Student: A phenylalanine sits among charged side chains at this site on a Clostridium helix-turn-helix protein.

The target sequence is: MLKMKLHIRLAEKRLTQKELAQITGIRLATISGYCNDNFKMISKEHLEILCKFFKCKISDLLEYEED

The starting antibody Fv is: VH: QVQLVQSGAEVKKPGASVKVSCKAFGYTSTILMFHWVRQAPGQGLEWVGWIILKIDQTNYAQKFQGRVTMTRDTSISTAYMELSRLRSDDTAVYYCARSYRLEQPFDIWGQGTMVTVSS VL: DIQMTQSPSSVSASVGDRVTIACRASESVYDRLNWYQQRPGKAPQLLIYAASNLYSGVPSRFSGSGSGTDFTLTINSLQPEDFATYYCQQLRLLTATFGGGTKLEIK

The two are predicted to dock like this:
């Protein structure tokens, strides 16, 4: 199953979801959905800005776990 | 209105460092980021990097990586840019500018700080 | 890094003329392109953001168009106060790159 790890990146930076929304311009509801596994789609543009902002790889945001 | 006021002109020798300040006045709660942009005499604009005011996170243009350090003091609404190991081709006006979030335009600029590097 | 090519590097024109300045990105920047005006001895000022939106207080004779890689700044009915250098700037992927500038001289 696919897991979104944005909450881990936020914790490492000691950033709130609200602060990330203010910084990136991504809607707070969308960020909350990513953090709580409450989404069916992920924006390509959001992935690009989040990887660049956190200076991380896509594998630091998304992980596929079998079973 | 928001205004950015920079520190005064500097004259430095090659190999030295310079630290330029940029203080925000007015309604500063809308400032999330400071950018630094330089302009050598008769030349175009060159982006140096940004710092996010609320957290100590920076991003530098590759050309300046290893020579530039950007810091801030949120208690006095001030950003700083320090450039080390100065060369004569670092002679330029250094501007600070604000954006209120990532990928937004630089809508307010400081007056510029002339840095002259000569022996 | 995304490279910005701006043309022409300079142009001379008369009051009342229509002037067009081009800016090309080495890869798509979507609509994340801004235009700035810099008068001699002054800091740059924002004219246009997100390719086509006029910043507050900018005269309607200025317009921007384009998306992706090709962008244009147009000045309709050139005025004496429009003598300045114009810069495009891309803002994709948390970096900024300016074009080389276009110096507009009034005859």

How do they meet?

Tutor: Every structure here is predicted, and every outcome comes from scoring those models, with nothing measured. Numbering runs sequentially along each chain, without an antibody scheme.

That phenylalanine, target Phe53, touches heavy-chain Ile52, Ile55, Gln57 and Leu102 and light-chain Leu94. Heavy-chain Leu102 also shares a backbone hydrogen bond with target Ile23. Salt bridges join heavy-chain Lys54 to target Glu19, and light-chain Arg32 and Arg92 to target Glu45 and Glu48, respectively.

Student: What does heavy-chain p.Gln104Ala do in round one?

Tutor: It ranks level with the start, which remains the incumbent, our best design so far. Neither side chain at this CDR-H3 position keeps contact with the target, although heavy-chain Ile31 now reaches target Glu19.

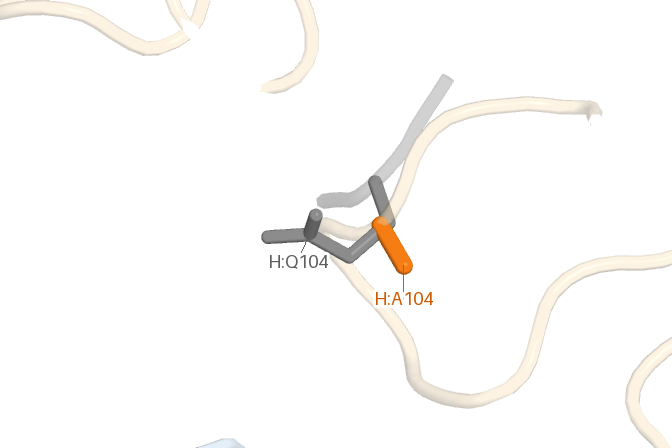
Heavy-chain p.Gln104Ala, with the old side chain gray and the new one orange; target residues, blue in close-ups, are too distant to draw here. In every panel, a dashed line is a polar contact in that particular model; a bond that most other predictions lack is treated as absent in the text.

Student: What about heavy-chain p.Gln57Lys with light-chain p.Tyr30Lys?

Tutor: The pair is predicted to bind worse. In CDR-H2, Gln57 hydrogen-bonds to target Lys13 and the Phe53 backbone, while light-chain Tyr30 grazes target Glu45 and Glu48. The mutant cannot be placed reliably, so repulsion from target Lys13 is only a possibility.

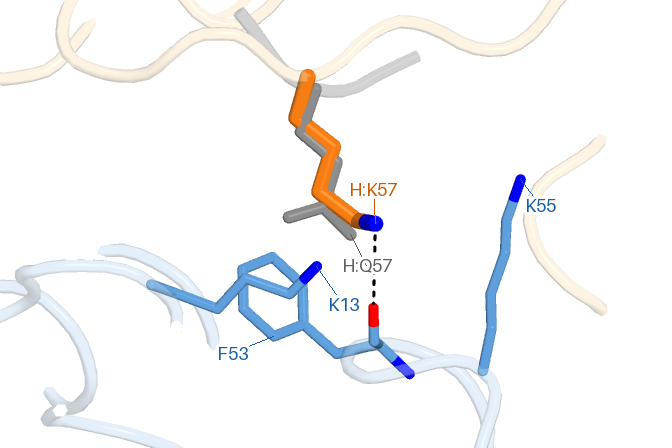
Heavy-chain p.Gln57Lys with target Lys13, Phe53 and Lys55.

Student: And heavy-chain p.Glu103Met?

Tutor: The ranking is essentially unchanged. Methionine keeps the contact with target Ile49 and removes a negative charge near target Glu45. Heavy-chain Arg101 loses touch with target Ile23, however, which may offset that relief.

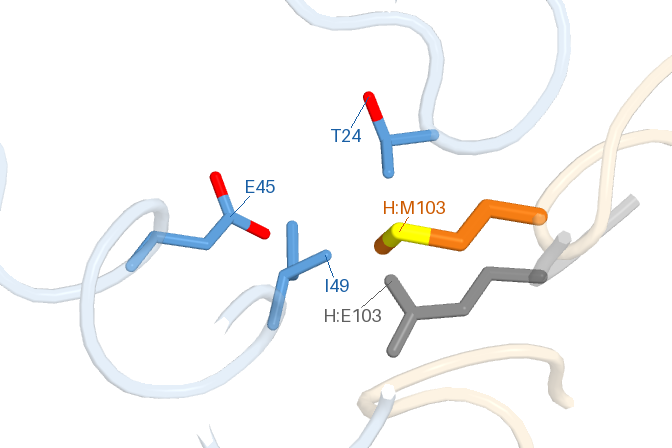
Heavy-chain p.Glu103Met beside target Thr24, Glu45 and Ile49.

Student: How does round four go, with heavy-chain p.Ile31Leu and p.Tyr100Leu?

Tutor: It roughly ties the incumbent. Neither original residue has a steady contact. Leu31 in CDR-H1 now rests against target Glu19 and Gln22, and heavy-chain Leu100 skims that glutamine, so added contact need not raise the ranking.

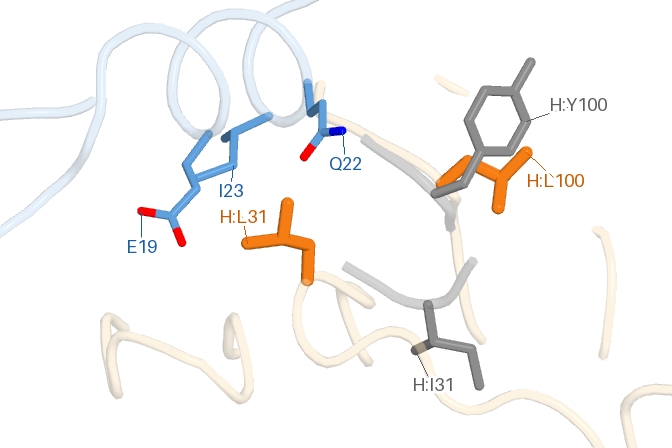
Heavy-chain p.Ile31Leu and p.Tyr100Leu near target Glu19, Gln22 and Ile23, with the old binder overlaid on the new pose.

Student: Suppose heavy-chain p.Ile55Val, p.Tyr100Leu and p.Glu103Met come together?

Tutor: The design is comparable by the score. The shorter Val55 keeps target Leu15 but loses Phe53. Heavy-chain Leu100 and Met103 behave as before, while heavy-chain Arg101 gains a hydrogen bond to the target Gln22 backbone. Gains and losses may cancel.

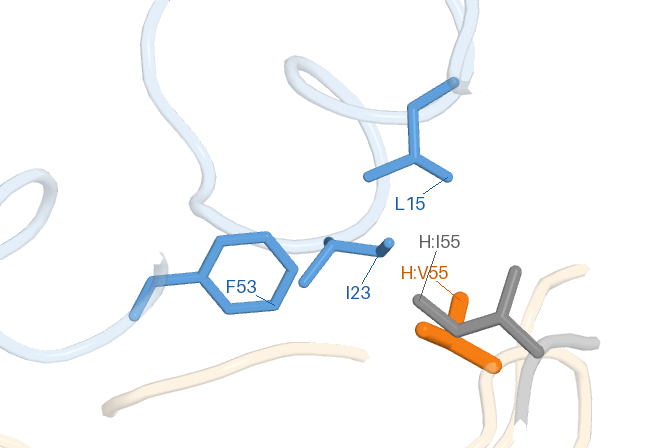
Heavy-chain p.Ile55Val with target Leu15, Ile23 and Phe53.

Student: What of heavy-chain p.Leu102Met with light-chain p.Leu94Ile?

Tutor: They are predicted to bind about as well as the incumbent. Flexible Met102 preserves the backbone bond to target Ile23 and adds contact with target Ile49. Light-chain Ile94 keeps target Lys52 but gives up Phe53, apparently an even trade.

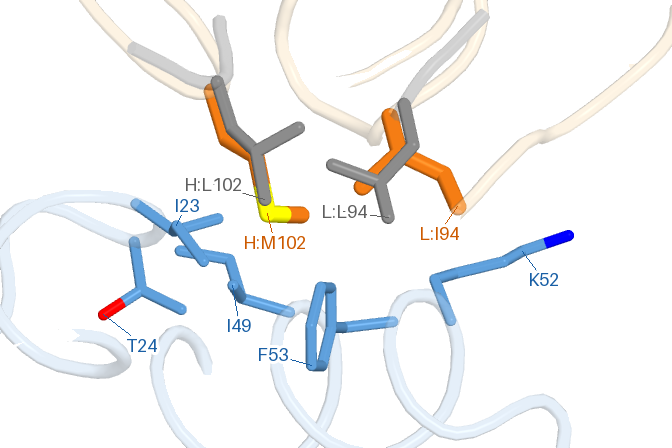
Heavy-chain p.Leu102Met and light-chain p.Leu94Ile with target Ile23, Ile49, Lys52 and Phe53.

Student: Round seven combines heavy-chain p.Ile55Leu and p.Arg101Tyr with light-chain p.Leu94Trp. What happens?

Tutor: It underperforms in silico. Originally, heavy-chain Ile55 and light-chain Leu94 both meet target Phe53, and heavy-chain Arg101 lies along target Gln22, Ile23 and Gly25. No trustworthy arrangement emerges for the mutant. The new rings may crowd the site, but no mutation can be singled out.

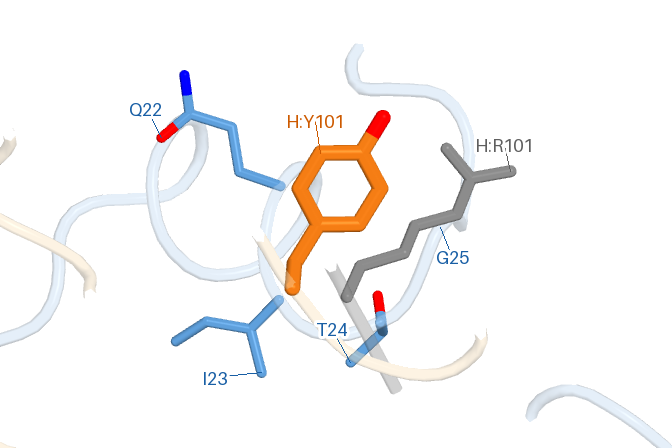
Heavy-chain p.Arg101Tyr beside target Gln22, Ile23, Thr24 and Gly25.

Student: And heavy-chain p.Ile31Leu and p.Glu103Met with light-chain p.Leu91Thr?

Tutor: This design ranks higher and becomes the incumbent, carrying all three mutations forward. Heavy-chain Leu31 and Met33 now meet target Ile23, and heavy-chain Met103 lies against target Thr24 and Ile49 without glutamate's repulsion. Heavy-chain Arg101 gains the bond to the target Gln22 backbone.

Light-chain position 91 has no steady contact before or after. The heavy-chain mutations bring no gain in earlier rounds, so threonine may help indirectly, or the combination may matter.

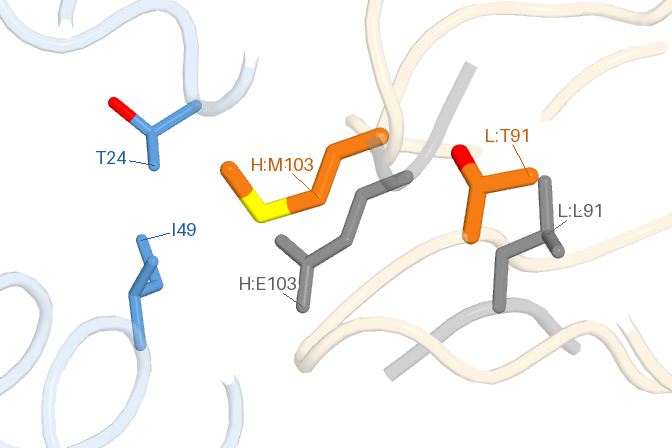
Heavy-chain p.Glu103Met and light-chain p.Leu91Thr with target Thr24 and Ile49.

Student: What does heavy-chain p.Phe34Ile do?

Tutor: The result is expected to be a stronger binder, and it takes over as incumbent. Neither side chain engages the target, but heavy-chain Leu31 gains target Glu19 and heavy-chain Tyr100 gains target Gln22. A smaller residue in CDR-H1 perhaps lets the loops settle differently.

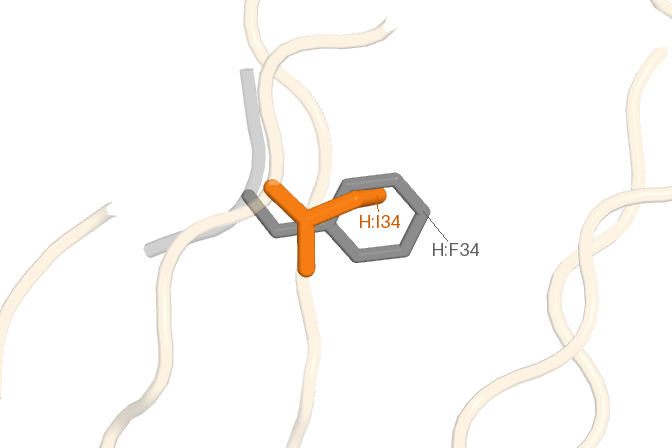
Heavy-chain p.Phe34Ile, with no target residue near enough to draw.

Student: How about heavy-chain p.Leu31Asn with p.Arg101Val in round ten?

Tutor: That pair ranks lower. Asn31 trades leucine's packing against target Glu19, Gln22 and Ile23 for a hydrogen bond to Gln22. Heavy-chain Val101 touches target Thr24 and Gly25 but lacks arginine's bonds to the target backbone at Ala21 and Gln22. Either loss could matter.

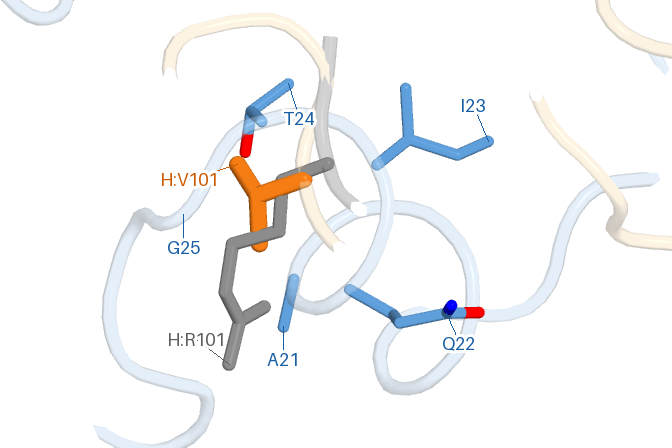
Heavy-chain p.Arg101Val along target Ala21 through Gly25.

Student: And heavy-chain p.Tyr100Leu with light-chain p.Arg32Tyr?

Tutor: The design is inferior by the score. Leu100 loses tyrosine's contact with target Gln22. In CDR-L1, Tyr32 touches and hydrogen-bonds to target Glu45, but the salt bridge is gone. This round cannot separate the two effects.

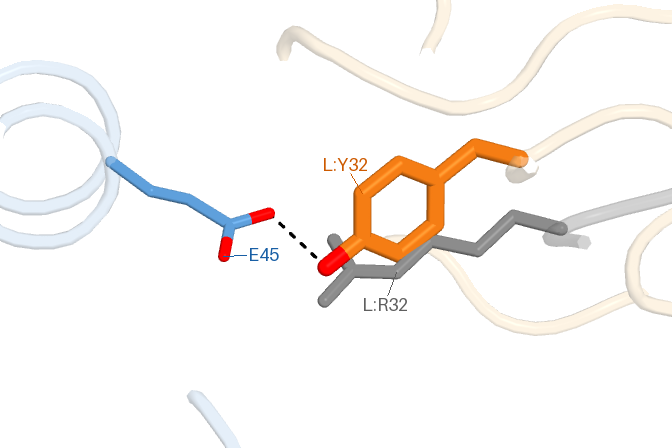
Light-chain p.Arg32Tyr with target Glu45.

Student: Then what does light-chain p.Arg32Tyr do alone?

Tutor: By itself it is predicted to bind worse. The salt bridge to target Glu45 again becomes a hydrogen bond with some packing, and heavy-chain contacts shift. This suggests the carboxylate prefers a positive partner to a neutral hydroxyl.

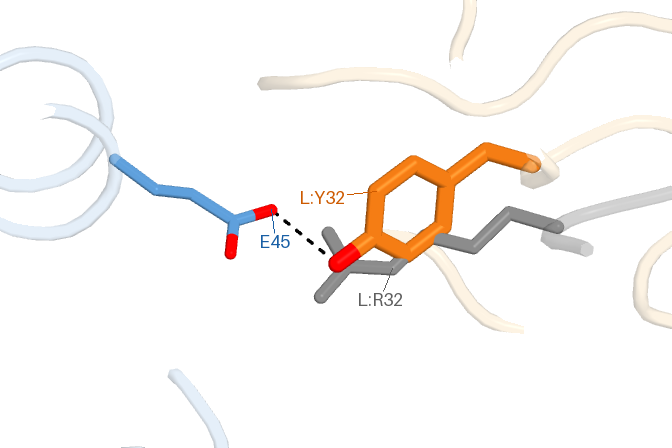
Light-chain p.Arg32Tyr beside target Glu45.

Student: What if heavy-chain p.Ile55Val accompanies light-chain p.Arg32Tyr?

Tutor: That also ranks below the incumbent. Valine keeps isoleucine's contact with target Leu15, while tyrosine again forfeits the salt bridge. The lost charge is the likeliest common cause.

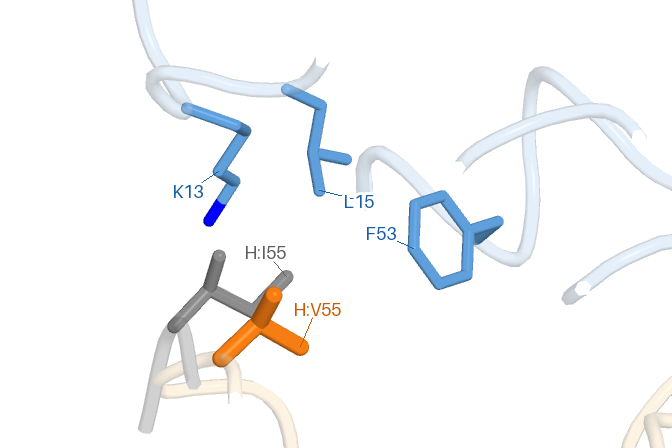
Heavy-chain p.Ile55Val near target Lys13, Leu15 and Phe53.

Student: Round fourteen pairs heavy-chain p.Ile52Val with light-chain p.Arg92Ser. How does it fare?

Tutor: It outperforms the incumbent in silico, and both mutations stay. Val52 only brushes target Ile23 and Phe53, where isoleucine sits closer. Light-chain Arg92 by now hardly reaches target Glu48, so there is no steady salt bridge to lose, and serine just grazes target Glu45.

Elsewhere, heavy-chain Ile55 gains target Phe53, heavy-chain Thr58 adds a hydrogen bond to target Lys55, and light-chain Leu94 reaches target Ile49. Smaller side chains may let their neighbours approach, though neither mutation is isolated.

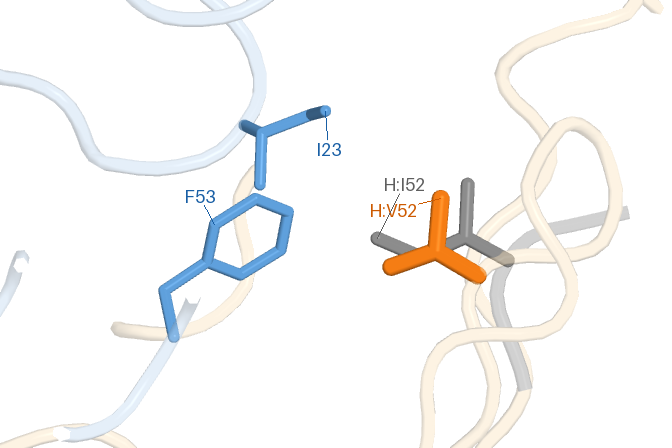
Heavy-chain p.Ile52Val with target Ile23 and Phe53.

Student: What about heavy-chain p.Arg101Asn and p.Leu102Trp?

Tutor: This is expected to be a far weaker binder. Short Asn101 loses the bonds to the target backbone. Heavy-chain Trp102 lies against target Gly25 and Arg27, abandoning leucine's backbone bond to Ile23 and its contact with Phe53. Heavy-chain Leu31 loses its contacts too, suggesting that the binder is displaced.

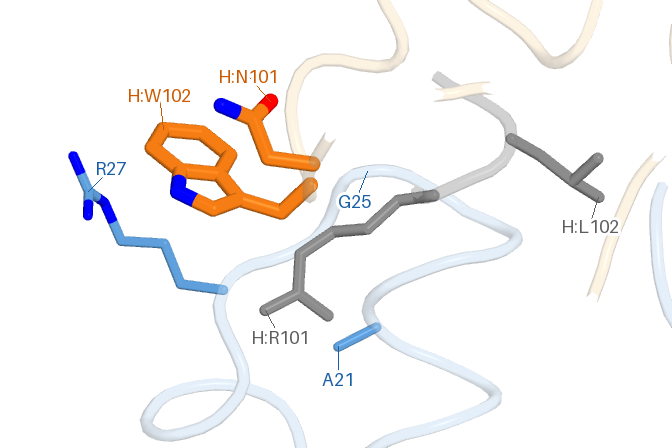
Heavy-chain p.Arg101Asn and p.Leu102Trp near target Ala21, Gly25 and Arg27, with the old binder overlaid on the new pose.

Student: And heavy-chain p.Met33Thr with p.Lys54Phe?

Tutor: They rank far lower. In the incumbent, Met33 touches target Ile23 and heavy-chain Lys54 pairs with target Glu19. The mutant's placement is too uncertain to read, but threonine's shorter reach and phenylalanine's lack of charge are both plausible causes.

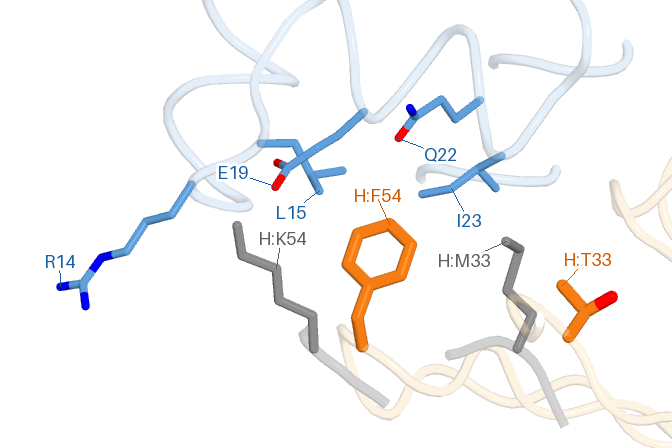
Heavy-chain p.Met33Thr and p.Lys54Phe with target Arg14, Leu15, Glu19, Gln22 and Ile23.

Student: How does heavy-chain p.Ile55Ser do with light-chain p.Tyr30Ala and p.Leu93Val?

Tutor: The trio is predicted to bind much worse. Small, polar Ser55 keeps target Leu15 but loses Lys13 and Phe53. Light-chain Val93 lacks leucine's backbone hydrogen bond to target Lys52, and light-chain Ala30 drops a marginal contact with target Glu45. Reduced hydrophobic cover may contribute, but the effects are entangled.

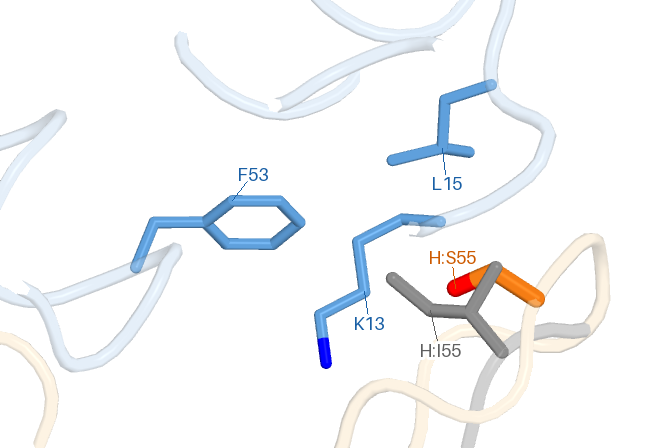
Heavy-chain p.Ile55Ser beside target Lys13, Leu15 and Phe53.

Student: What does heavy-chain p.Asp56Gly do?

Tutor: By the score it is greatly inferior. Neither residue holds the target directly. Heavy-chain Tyr100 loses target Gln22 and heavy-chain Arg101 loses its bond to target Ala21, which hardly explains so large a drop. Glycine may loosen CDR-H2.

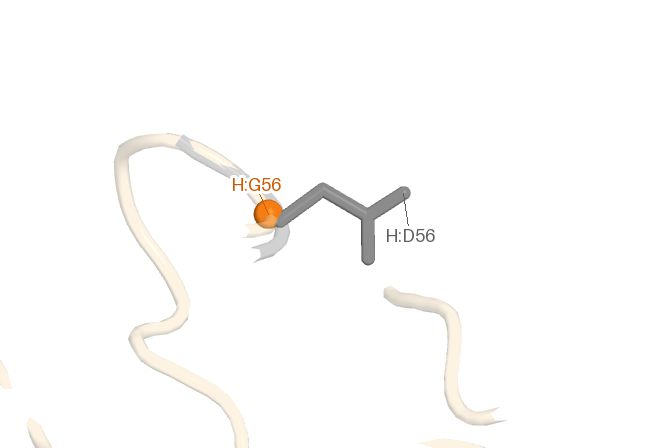
Heavy-chain p.Asp56Gly, with no target residue close enough to show.

Student: Which design comes out best overall?

Tutor: The incumbent from round fourteen, carrying heavy-chain p.Ile31Leu, p.Phe34Ile, p.Ile52Val and p.Glu103Met with light-chain p.Leu91Thr and p.Arg92Ser. It ranks far higher than the start, though confidence in its predicted interface is moderate.

Its sequence is: VH: QVQLVQSGAEVKKPGASVKVSCKAFGYTSTLLMIHWVRQAPGQGLEWVGWIVLKIDQTNYAQKFQGRVTMTRDTSISTAYMELSRLRSDDTAVYYCARSYRLMQPFDIWGQGTMVTVSS VL: DIQMTQSPSSVSASVGDRVTIACRASESVYDRLNWYQQRPGKAPQLLIYAASNLYSGVPSRFSGSGSGTDFTLTINSLQPEDFATYYCQQTSLLTATFGGGTKLEIK

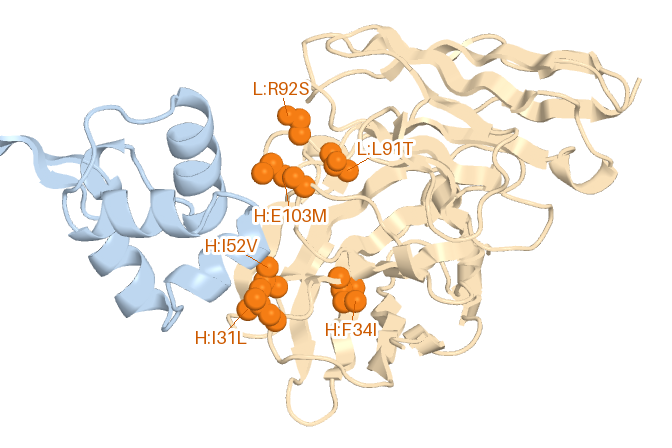
The whole final complex, with the target pale blue, the binder pale orange and side chains that differ from the start as orange spheres.

Student: So what does this target want from a binder?

Tutor: The predictions favor medium-sized hydrophobic side chains over target Leu15, Ile23, Ile49 and Phe53. Heavy-chain Leu31, Met33, Ile55, Leu102 and Met103 and light-chain Leu94 supply them, with heavy-chain Trp50 also meeting the phenylalanine.

Around that patch, they favor positive partners for target Glu45 and Glu19: light-chain Arg32 and, less certainly, heavy-chain Lys54. Hydrogen bonds come from heavy-chain Gln57, Thr58 and Arg101, and from the backbones of heavy-chain Leu102 and light-chain Leu93. Away from direct contact, they prefer isoleucine to phenylalanine at heavy-chain 34.

The clearest things to avoid are tyrosine at light-chain 32 and glycine at heavy-chain 56. On the evidence of combined mutations only, the predictions also disfavor tryptophan at heavy-chain 102 or light-chain 94, small polar residues in the hydrophobic patch, and replacing heavy-chain Gln57 or Arg101.